# Reshaping an antibody interface against a bacterial Smr domain

The target is a bacterial Smr domain-containing protein, and the binder is an antibody Fv. The structures and binding changes described here all come from computation, with nothing measured at the bench.

Target: METLDLHGVRHSQVDEKIRCFLNFVDLPCEIVTGNSSEMKTIARKIIKEYNWFCHERDSYNHGTLIVTEDKI

Starting design: VH: EVQLVESGGGVVQPGGSLRLSCVASGFDFSDSADNWVRQAPGKGLEWVAFVRSDGSKKYYAESVRGRFTISRDDSKNTVFLQMDSLRPEDTAIYYCAKFDSSSLKVADGYPFFHWGQGTLVTVSS VL: QSALTQPASVSGSPGQSITISCTGTSSVIGNNNRISWYRQHPGEAPKAIIFDISYRFSGISNRFSGSKFGNTASLTISGLQAEDEADYYCAARAPRSRRLFGGGTKVTVL

This is the structural model for those sequences.
Amino acid sequence: METLDLHGVRHSQVDEKIRCFLNFVDLPCEIVTGNSSEMKTIARKIIKEYNWFCHERDSYNHGTLIVTEDKI
Amino acid sequence: EVQLVESGGGVVQPGGSLRLSCVASGFDFSDSADNWVRQAPGKGLEWVAFVRSDGSKKYYAESVRGRFTISRDDSKNTVFLQMDSLRPEDTAIYYCAKFDSSSLKVADGYPFFHWGQGTLVTVSS
Amino acid sequence: QSALTQPASVSGSPGQSITISCTGTSSVIGNNNRISWYRQHPGEAPKAIIFDISYRFSGISNRFSGSKFGNTASLTISGLQAEDEADYYCAARAPRSRRLFGGGTKVTVL
Repeated sequence: METLDLHGVRHSQVDEKIRCFLNFVDLPCEIVTGNSSEMKTIARKIIKEYNWFCHERDSYNHGTLIVTEDKI
Repeated sequence: EVQLVESGGGVVQPGGSLRLSCVASGFDFSDSADNWVRQAPGKGLEWVAFVRSDGSKKYYAESVRGRFTISRDDSKNTVFLQMDSLRPEDTAIYYCAKFDSSSLKVADGYPFFHWGQGTLVTVSS
Repeated sequence: QSALTQPASVSGSPGQSITISCTGTSSVIGNNNRISWYRQHPGEAPKAIIFDISYRFSGISNRFSGSKFGNTASLTISGLQAEDEADYYCAARAPRSRRLFGGGTKVTVL
């Protein structure tokens, strides 16, 4: 599964990096946001703009979003 | 330096087969997905096939479905296009094209979309 | 029969601005921001210039800009130069993993 790790990425670059990744990488894929609510908000907004869906990888680790074309 | 080098093109008769290769270097092959895109003489670009970086999903244009097979060999940094039951309308330059996501993982990295030089396939009597 | 319609040719004089249109359906263009543009000089492989409607790839001049209104995406080249003479293709990553190219537009610099 393709993974974009946003650790160490400046918040000003996050939008462009997510868009570039999601334009060309096949789904499902992963976006690692860590515990940053701001990064999660940016990622969820873009995923919604693309008419895609996301969920956290598991109930214990909220730092990774799984992106899918269909819900669940 | 990133390079994509296609090979395996040639002249074949209708109904024949060819196997194209695209060898990648200069970036992390495991982090990127692969496309084959073709261009008939004097015509535009046509997407042909796509494979995920882990090889788990493959997609084909309707015009080639059932005749072409895309695959990866990560040990050789190579993507293949097996073309069977070739038709005259398959005559084209075949490019491999690869989105390089490895630079996105670096804080100041910038993305690149790489294209090879193409390899010519001619299907005629 | 291309899902994306481009004009066959567009021309302009050096220093002018030109715009290349790319029209499709609501599912391919209107409600889909995964639109990219590629430039191909004669005898060369294509080069990616724009992704996600308006974002430039690395090394692409800011004379290139992209936009979308309704079901039409547009590539604008400002300050037209001789090296801009090439074929230009729009592309879309449409729903259900479809990947589509427009028919291409030949740009001529007069």

Numbering is sequential along each chain. Antibody residues are labelled heavy or light, and unlabelled residues belong to the target.

The starting design straddles a target helix. Heavy F99, L104, P111 and F113, with light F51 and F57, cover its hydrophobic face at C20, F21 and F24. Light D52 and Y55 meet R19, while light R34 lies against N23, Y50 and W52. Beyond the helix, heavy CDR-H2 reaches E2 and D26.

## 1. Heavy D108->K + light D52->K + light F57->I

Heavy D108 grazes R10 and Q13, light D52 forms a salt bridge with R19 and hydrogen bonds with N23 and Y50, and light F57 rests on F24. The mutant ranks far lower than the starting design and has no reliable pose. Both new lysines would sit near target arginines, so repulsion is a plausible cause.

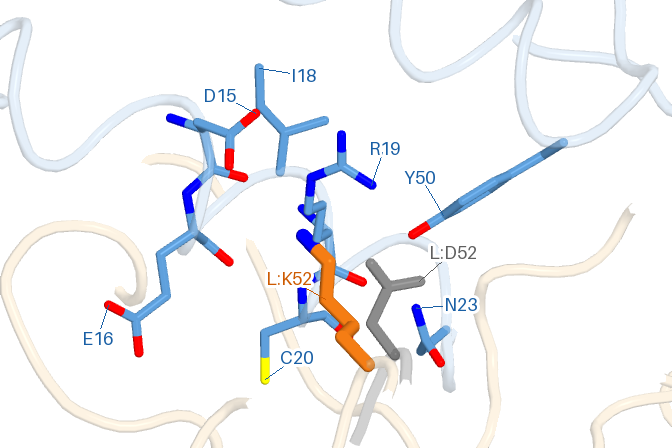
Light D52->K overlaid on the earlier pose near R19, N23 and Y50, with the old side chain gray, the new one orange and target residues blue. Each close-up shows one of several predicted models, with close polar atoms joined by dashes; a bond that most other predictions lack is treated as absent in the text.

## 2. Heavy S32->T + heavy F99->G

Heavy S32 only brushes E2, while heavy F99 lies against C20, F21, F24 and V25. Predicted binding is much weaker, and the complex cannot be placed with confidence. Glycine probably leaves a cavity over the hydrophobic face, although its effect is not isolated.

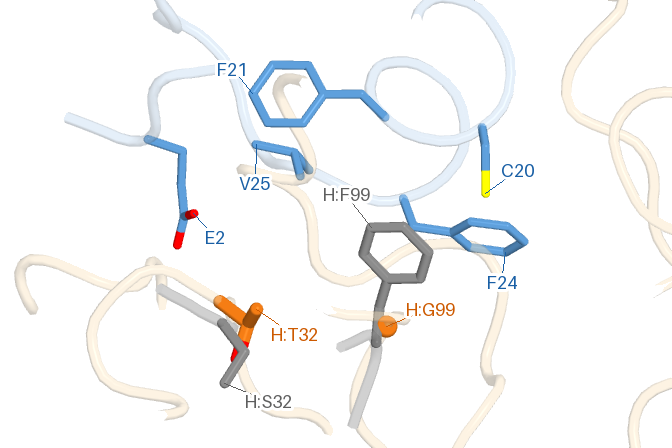
Heavy F99->G + heavy S32->T overlaid on the earlier pose beside E2, C20, F21, F24 and V25.

## 3. Heavy F99->M + light F51->H

Heavy F99 shares C20 and F24 with light F51, a framework residue that also contacts E16 and R19. This mutant underperforms badly in silico. Methionine keeps only F24, and histidine loses E16. A flexible chain and a smaller, polar ring probably cover the helix less well than the phenylalanines.

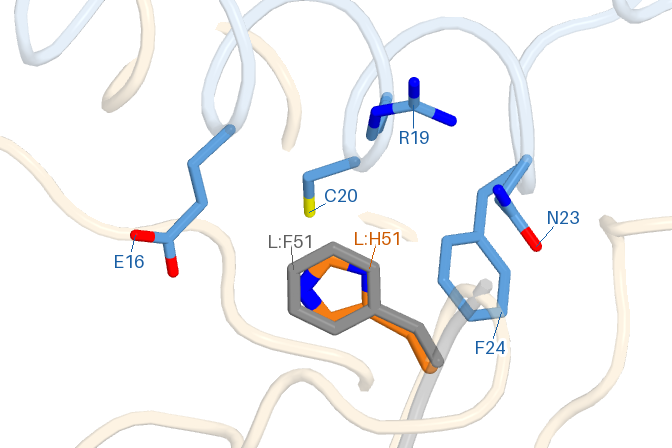
Light F51->H with E16, R19, C20, N23 and F24.

## 4. Heavy S103->D + light I35->P + light F57->Y

Heavy S103 and light I35 make glancing contact with K17 and N23, respectively, and light F57 leans on F24. Predicted binding is sharply reduced. Aspartate and proline make no lasting contact, tyrosine only skims C20 and F24, and heavy L104 loses its backbone bond to K17. Proline may distort CDR-L1, since light R34 also leaves N23.

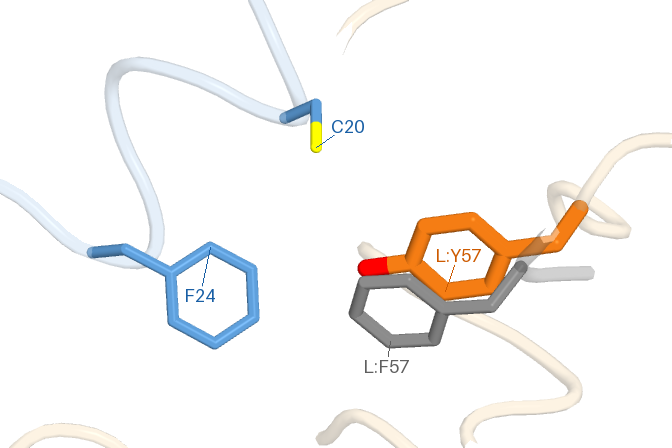
Light F57->Y beside C20 and F24.

## 5. Heavy A33->V + heavy K57->R + light A94->L

Heavy A33 sits just within reach of E2, heavy K57 skims D26, L27 and P28, and light A94 has no persistent target contact. The mutant outperforms the starting design in silico and becomes the best design so far, carrying all three replacements forward.

Valine now packs against E2 and V25, while the arginine stays peripheral and the leucine stays off the target. Elsewhere, heavy R52 gains a salt bridge to E2, light S97 bonds to D26 and light R99 to the N23 backbone, though some other backbone bonds disappear. A snugger fit around E2 may help, but no single replacement can be credited.

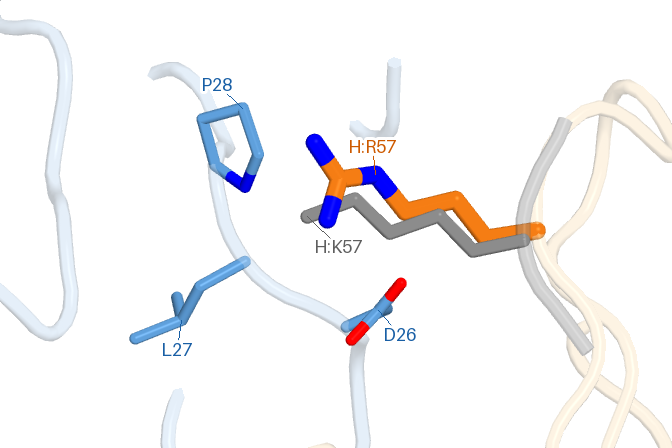
Heavy K57->R next to D26, L27 and P28.

## 6. Heavy G109->A + light F51->V + light R99->G

The heavy G109 backbone bonds to K17, light F51 covers R19, C20 and F24, and light R99 touches F24 and the N23 backbone. Against the best design so far, predicted binding is much weaker. Alanine loses the K17 bond, valine trades R19 for N23, and glycine leaves the target. Light R93 also releases the L22 and N23 backbone, suggesting a general loosening around the helix end.

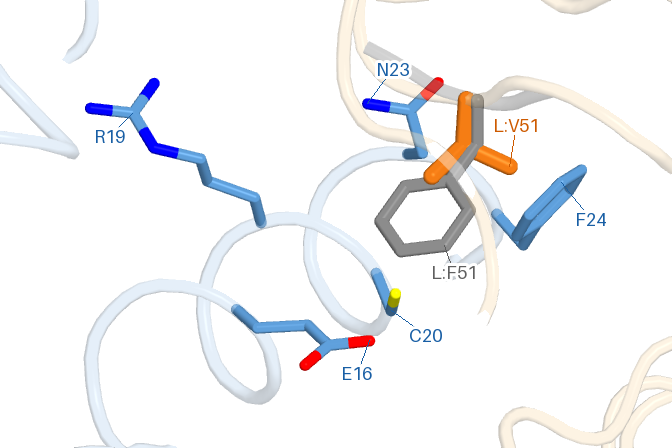
Light F51->V with E16, R19, C20, N23 and F24.

## 7. Heavy R57->Y + light S97->K

Heavy R57 lies at the fringe of D26, L27 and P28, and light S97 hydrogen-bonds to D26. The pair ranks far lower. Tyrosine merely grazes D26, yet lysine gains a salt bridge there and a bond to the L27 backbone. Light D52 and R99 both lose bonds to N23, so the attractive new charge pair may come at the expense of the neighbouring fit.

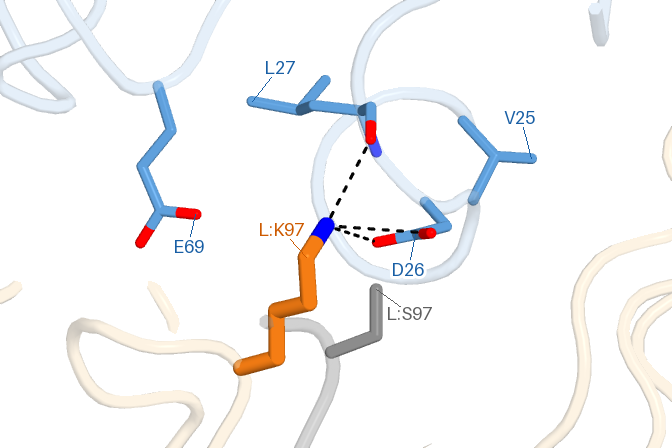
Light S97->K beside V25, D26, L27 and E69.

## 8. Heavy F99->Q + heavy V106->E + light F51->D

Heavy F99 and light F51 both cover C20 and F24, and the heavy V106 backbone bonds to K17. Predicted binding is greatly reduced, with no dependable pose. Burying polar and charged groups against a hydrophobic surface would cost them their water with little in return, which probably contributes.

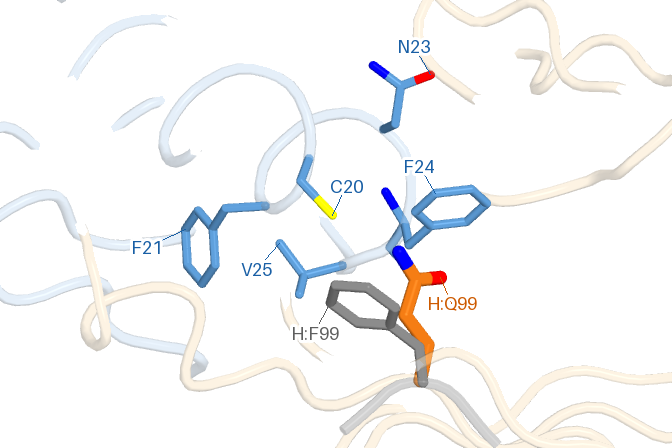
Heavy F99->Q overlaid on the earlier pose near C20, F21, F24 and V25.

## 9. Heavy F50->L + light F51->D

Heavy F50 rests against D26, and light F51 spans R19, C20 and F24. The mutant falls far down the ranking, and its placement is uncertain. Aspartate could in principle pair with R19, but it seems a poor substitute for a ring over C20 and F24. The smaller leucine may add to the loss.

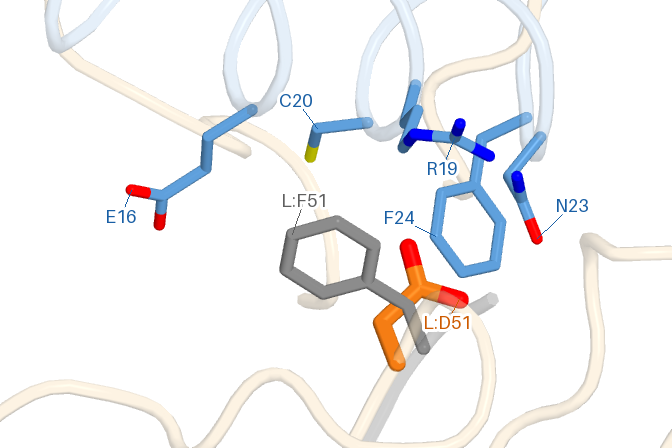
Light F51->D overlaid on the earlier pose near R19, C20 and F24.

## 10. Heavy R52->P + heavy K105->I + light D52->S

Heavy R52 forms salt bridges with E2 and D26, heavy K105 brushes T3 and D5, and light D52 engages R19, N23 and Y50 close to the like-charged E49. Predicted binding is essentially unchanged, and the replacements are not kept.

Proline and isoleucine hardly touch the target, but serine still hydrogen-bonds to R19 and Y50. Relief of repulsion from E49 and new packing by light N33 and R93 may offset the losses. These salt bridges appear dispensable, at least in this combination.

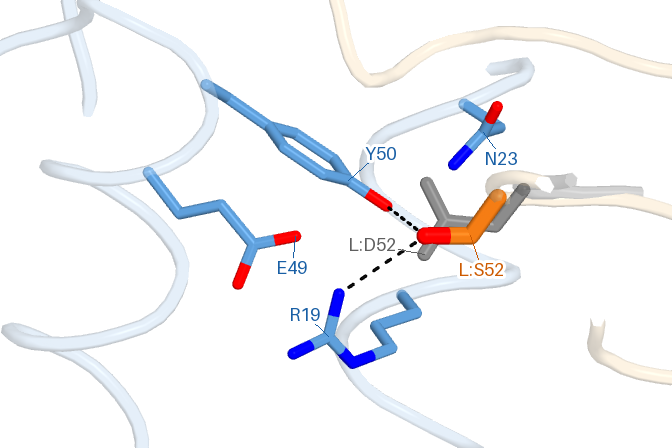
Light D52->S with R19, N23, E49 and Y50.

## 11. Heavy S53->N + heavy F99->L + light F57->Y

Heavy S53 holds E2 through its side chain and backbone, heavy F99 covers C20, F24 and V25, and light F57 contacts F24. In silico, the mutant underperforms by a wide margin. Tyrosine keeps F24, but leucine loses C20 and V25, suggesting that hydrophobicity without the ring's reach is insufficient. Asparagine retains only a side-chain bond to E2, and heavy R52 loses its bridge there.

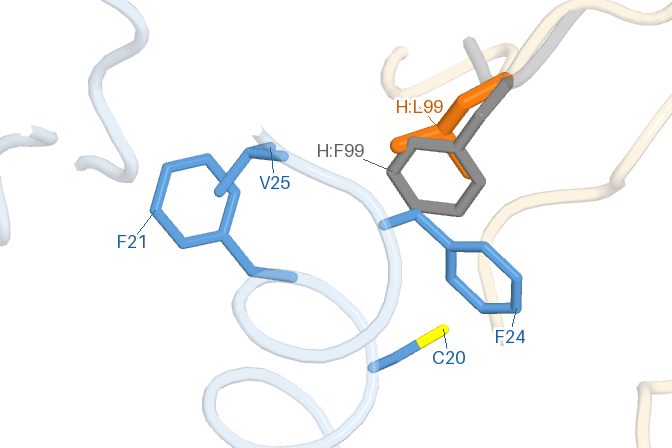
Heavy F99->L against C20, F21, F24 and V25.

## 12. Heavy S53->K + heavy S103->W + light D52->Q

Heavy S53 bonds to E2, heavy S103 grazes K17, and light D52 links R19, N23 and Y50. Predicted binding is far weaker. Lysine nevertheless pairs with E2, tryptophan packs against K17 and C20, and glutamine bonds to R19. Heavy Y59 loses D26 and heavy S101 loses F21, so the added bulk may shift the fit, but the contacts do not clearly explain so large a drop.

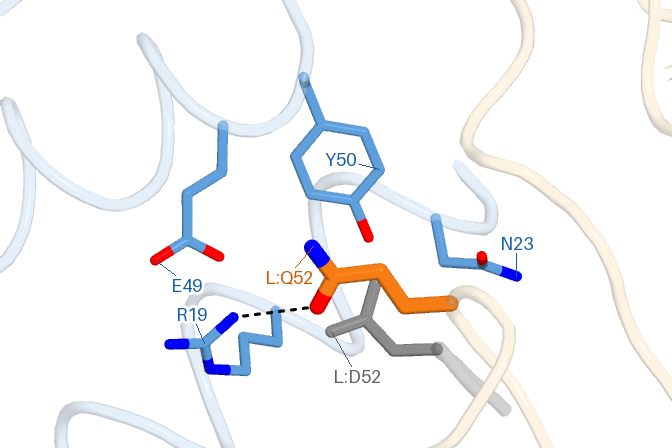
Light D52->Q with R19, N23, E49 and Y50.

## 13. Heavy K105->S + light R34->L

Heavy K105 is in marginal contact with T3 and D5. Light R34 lies against N23, Y50 and W52 and bonds to the Y50 backbone. Predicted binding is improved, and the mutant becomes the best design so far with both replacements.

Serine settles against D5 and bonds to its backbone, while leucine preserves the arginine's packing without its hydrogen bond. A short polar group plausibly fits the strand better, and leucine may suit the aromatic patch by avoiding a partly buried charge. Either or both could supply the gain.

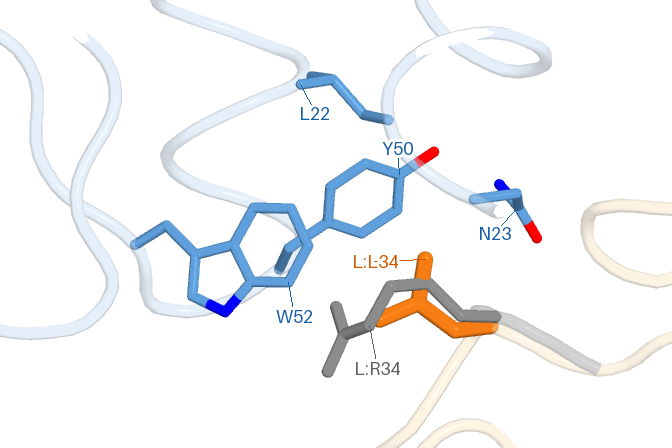
Light R34->L among L22, N23, Y50 and W52.

## 14. Heavy D31->Y + heavy S53->R

Heavy D31 makes no regular target contact, and heavy S53 bonds to E2. The mutant ranks about level with the best design so far and is set aside. Tyrosine stays off the target, while arginine keeps the backbone bond and packing at E2 without forming a salt bridge. That preserved backbone contact may explain the tolerance.

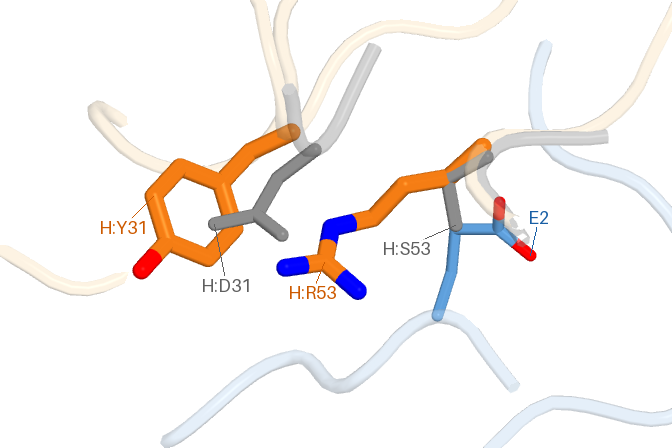
Heavy S53->R + heavy D31->Y, shown with E2.

## 15. Heavy R52->K + heavy D54->N + light R99->G

Heavy R52 bridges E2 and D26, heavy D54 bonds to the M1 backbone, and light R99 contacts N23 and F24. Predicted binding drops steeply, and no trustworthy pose emerges. Because mutant 10 tolerates proline at heavy 52, suspicion falls more on light R99->G, shared with mutant 6, though it is never tested alone.

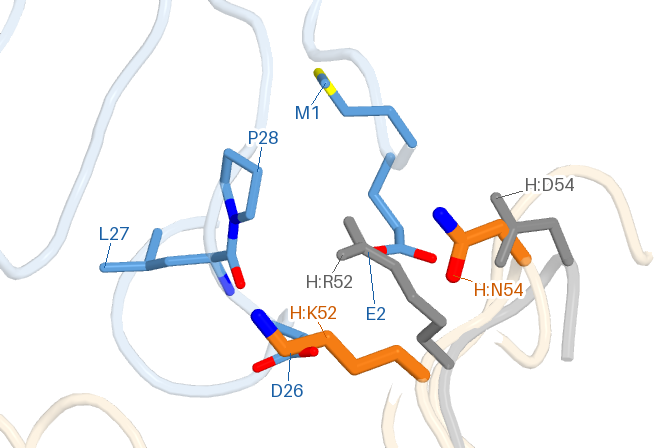
Heavy R52->K + heavy D54->N overlaid on the earlier pose near M1, E2, D26 and P28.

## 16. Heavy Y59->P + light L34->A + light F57->L

Heavy Y59 bonds to and rests on D26, light L34 covers N23, Y50 and W52, and light F57 touches F24. The mutant ranks lower. Alanine keeps only N23, and the proline and leucine lose steady contact altogether. Thinner packing at all these sites probably outweighs new light-chain bonds to E49 and N51.

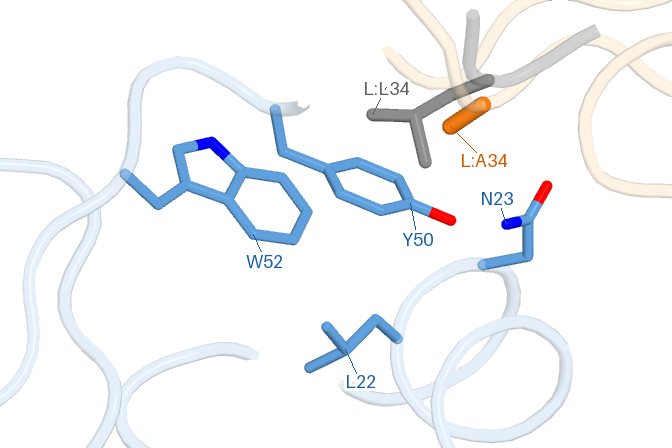
Light L34->A among L22, N23, Y50 and W52.

## 17. Heavy D54->T + heavy L104->D + light R93->V

Heavy D54 bonds to M1, and heavy L104 packs against K17, C20 and F21. Light R93 rests on W52 and bonds to the backbone of L22, N23 and V25. Predicted binding is much weaker, and the pose is unresolved. Aspartate would put charge on the hydrophobic face, and valine cannot cap the exposed carbonyls at the helix end, so both are plausible causes.

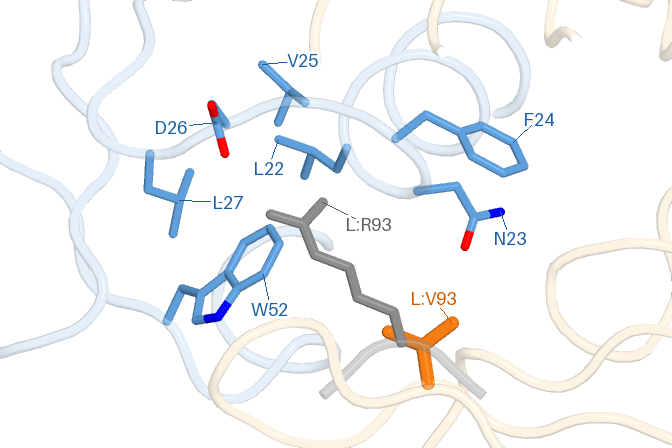
Light R93->V overlaid on the earlier pose near L22, N23, V25 and W52.

## The final design and what the target favors

The best design overall is mutant 13, carrying heavy A33->V + heavy K57->R + heavy K105->S + light R34->L + light A94->L. It ranks far higher than the start, and its interface is predicted with confidence.

Final design: VH: EVQLVESGGGVVQPGGSLRLSCVASGFDFSDSVDNWVRQAPGKGLEWVAFVRSDGSRKYYAESVRGRFTISRDDSKNTVFLQMDSLRPEDTAIYYCAKFDSSSLSVADGYPFFHWGQGTLVTVSS VL: QSALTQPASVSGSPGQSITISCTGTSSVIGNNNLISWYRQHPGEAPKAIIFDISYRFSGISNRFSGSKFGNTASLTISGLQAEDEADYYCAARLPRSRRLFGGGTKVTVL

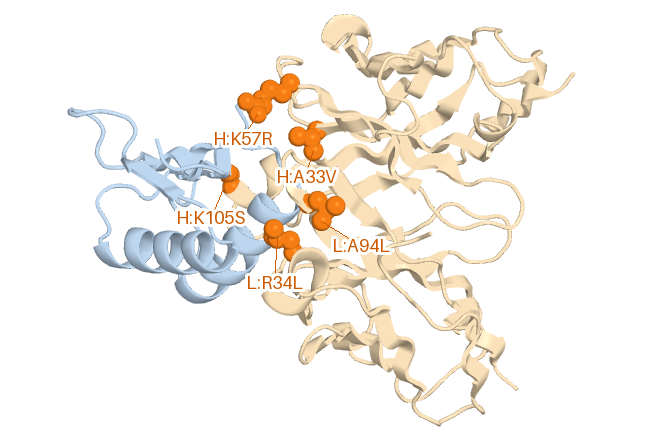
The final complex, with the target pale blue, the binder pale orange and side chains that differ from the start as orange spheres.

Every mutant combines replacements, so preferences at individual positions are inferences. The predictions favor phenylalanines at heavy 99, light 51 and light 57, with leucine at heavy 104, over the C20, F21 and F24 face. They also favor arginines at light 93 and 99 to bond to the backbone where that helix ends.

Around this core, the preferred combination has leucine at light 34 against Y50 and W52, serine at heavy 105 against D5, and valine at heavy 33 beside E2. Light 52 accepts aspartate or, in one combination, serine toward R19 and Y50, and heavy 52 and 53 allow some variation.

The changes to avoid are shrinking the central aromatics or making them polar, stripping the arginines from the helix end, and placing positive charge beside R19. An extra salt bridge to E2 or D26 is no guarantee of stronger predicted binding when neighbouring contacts give way.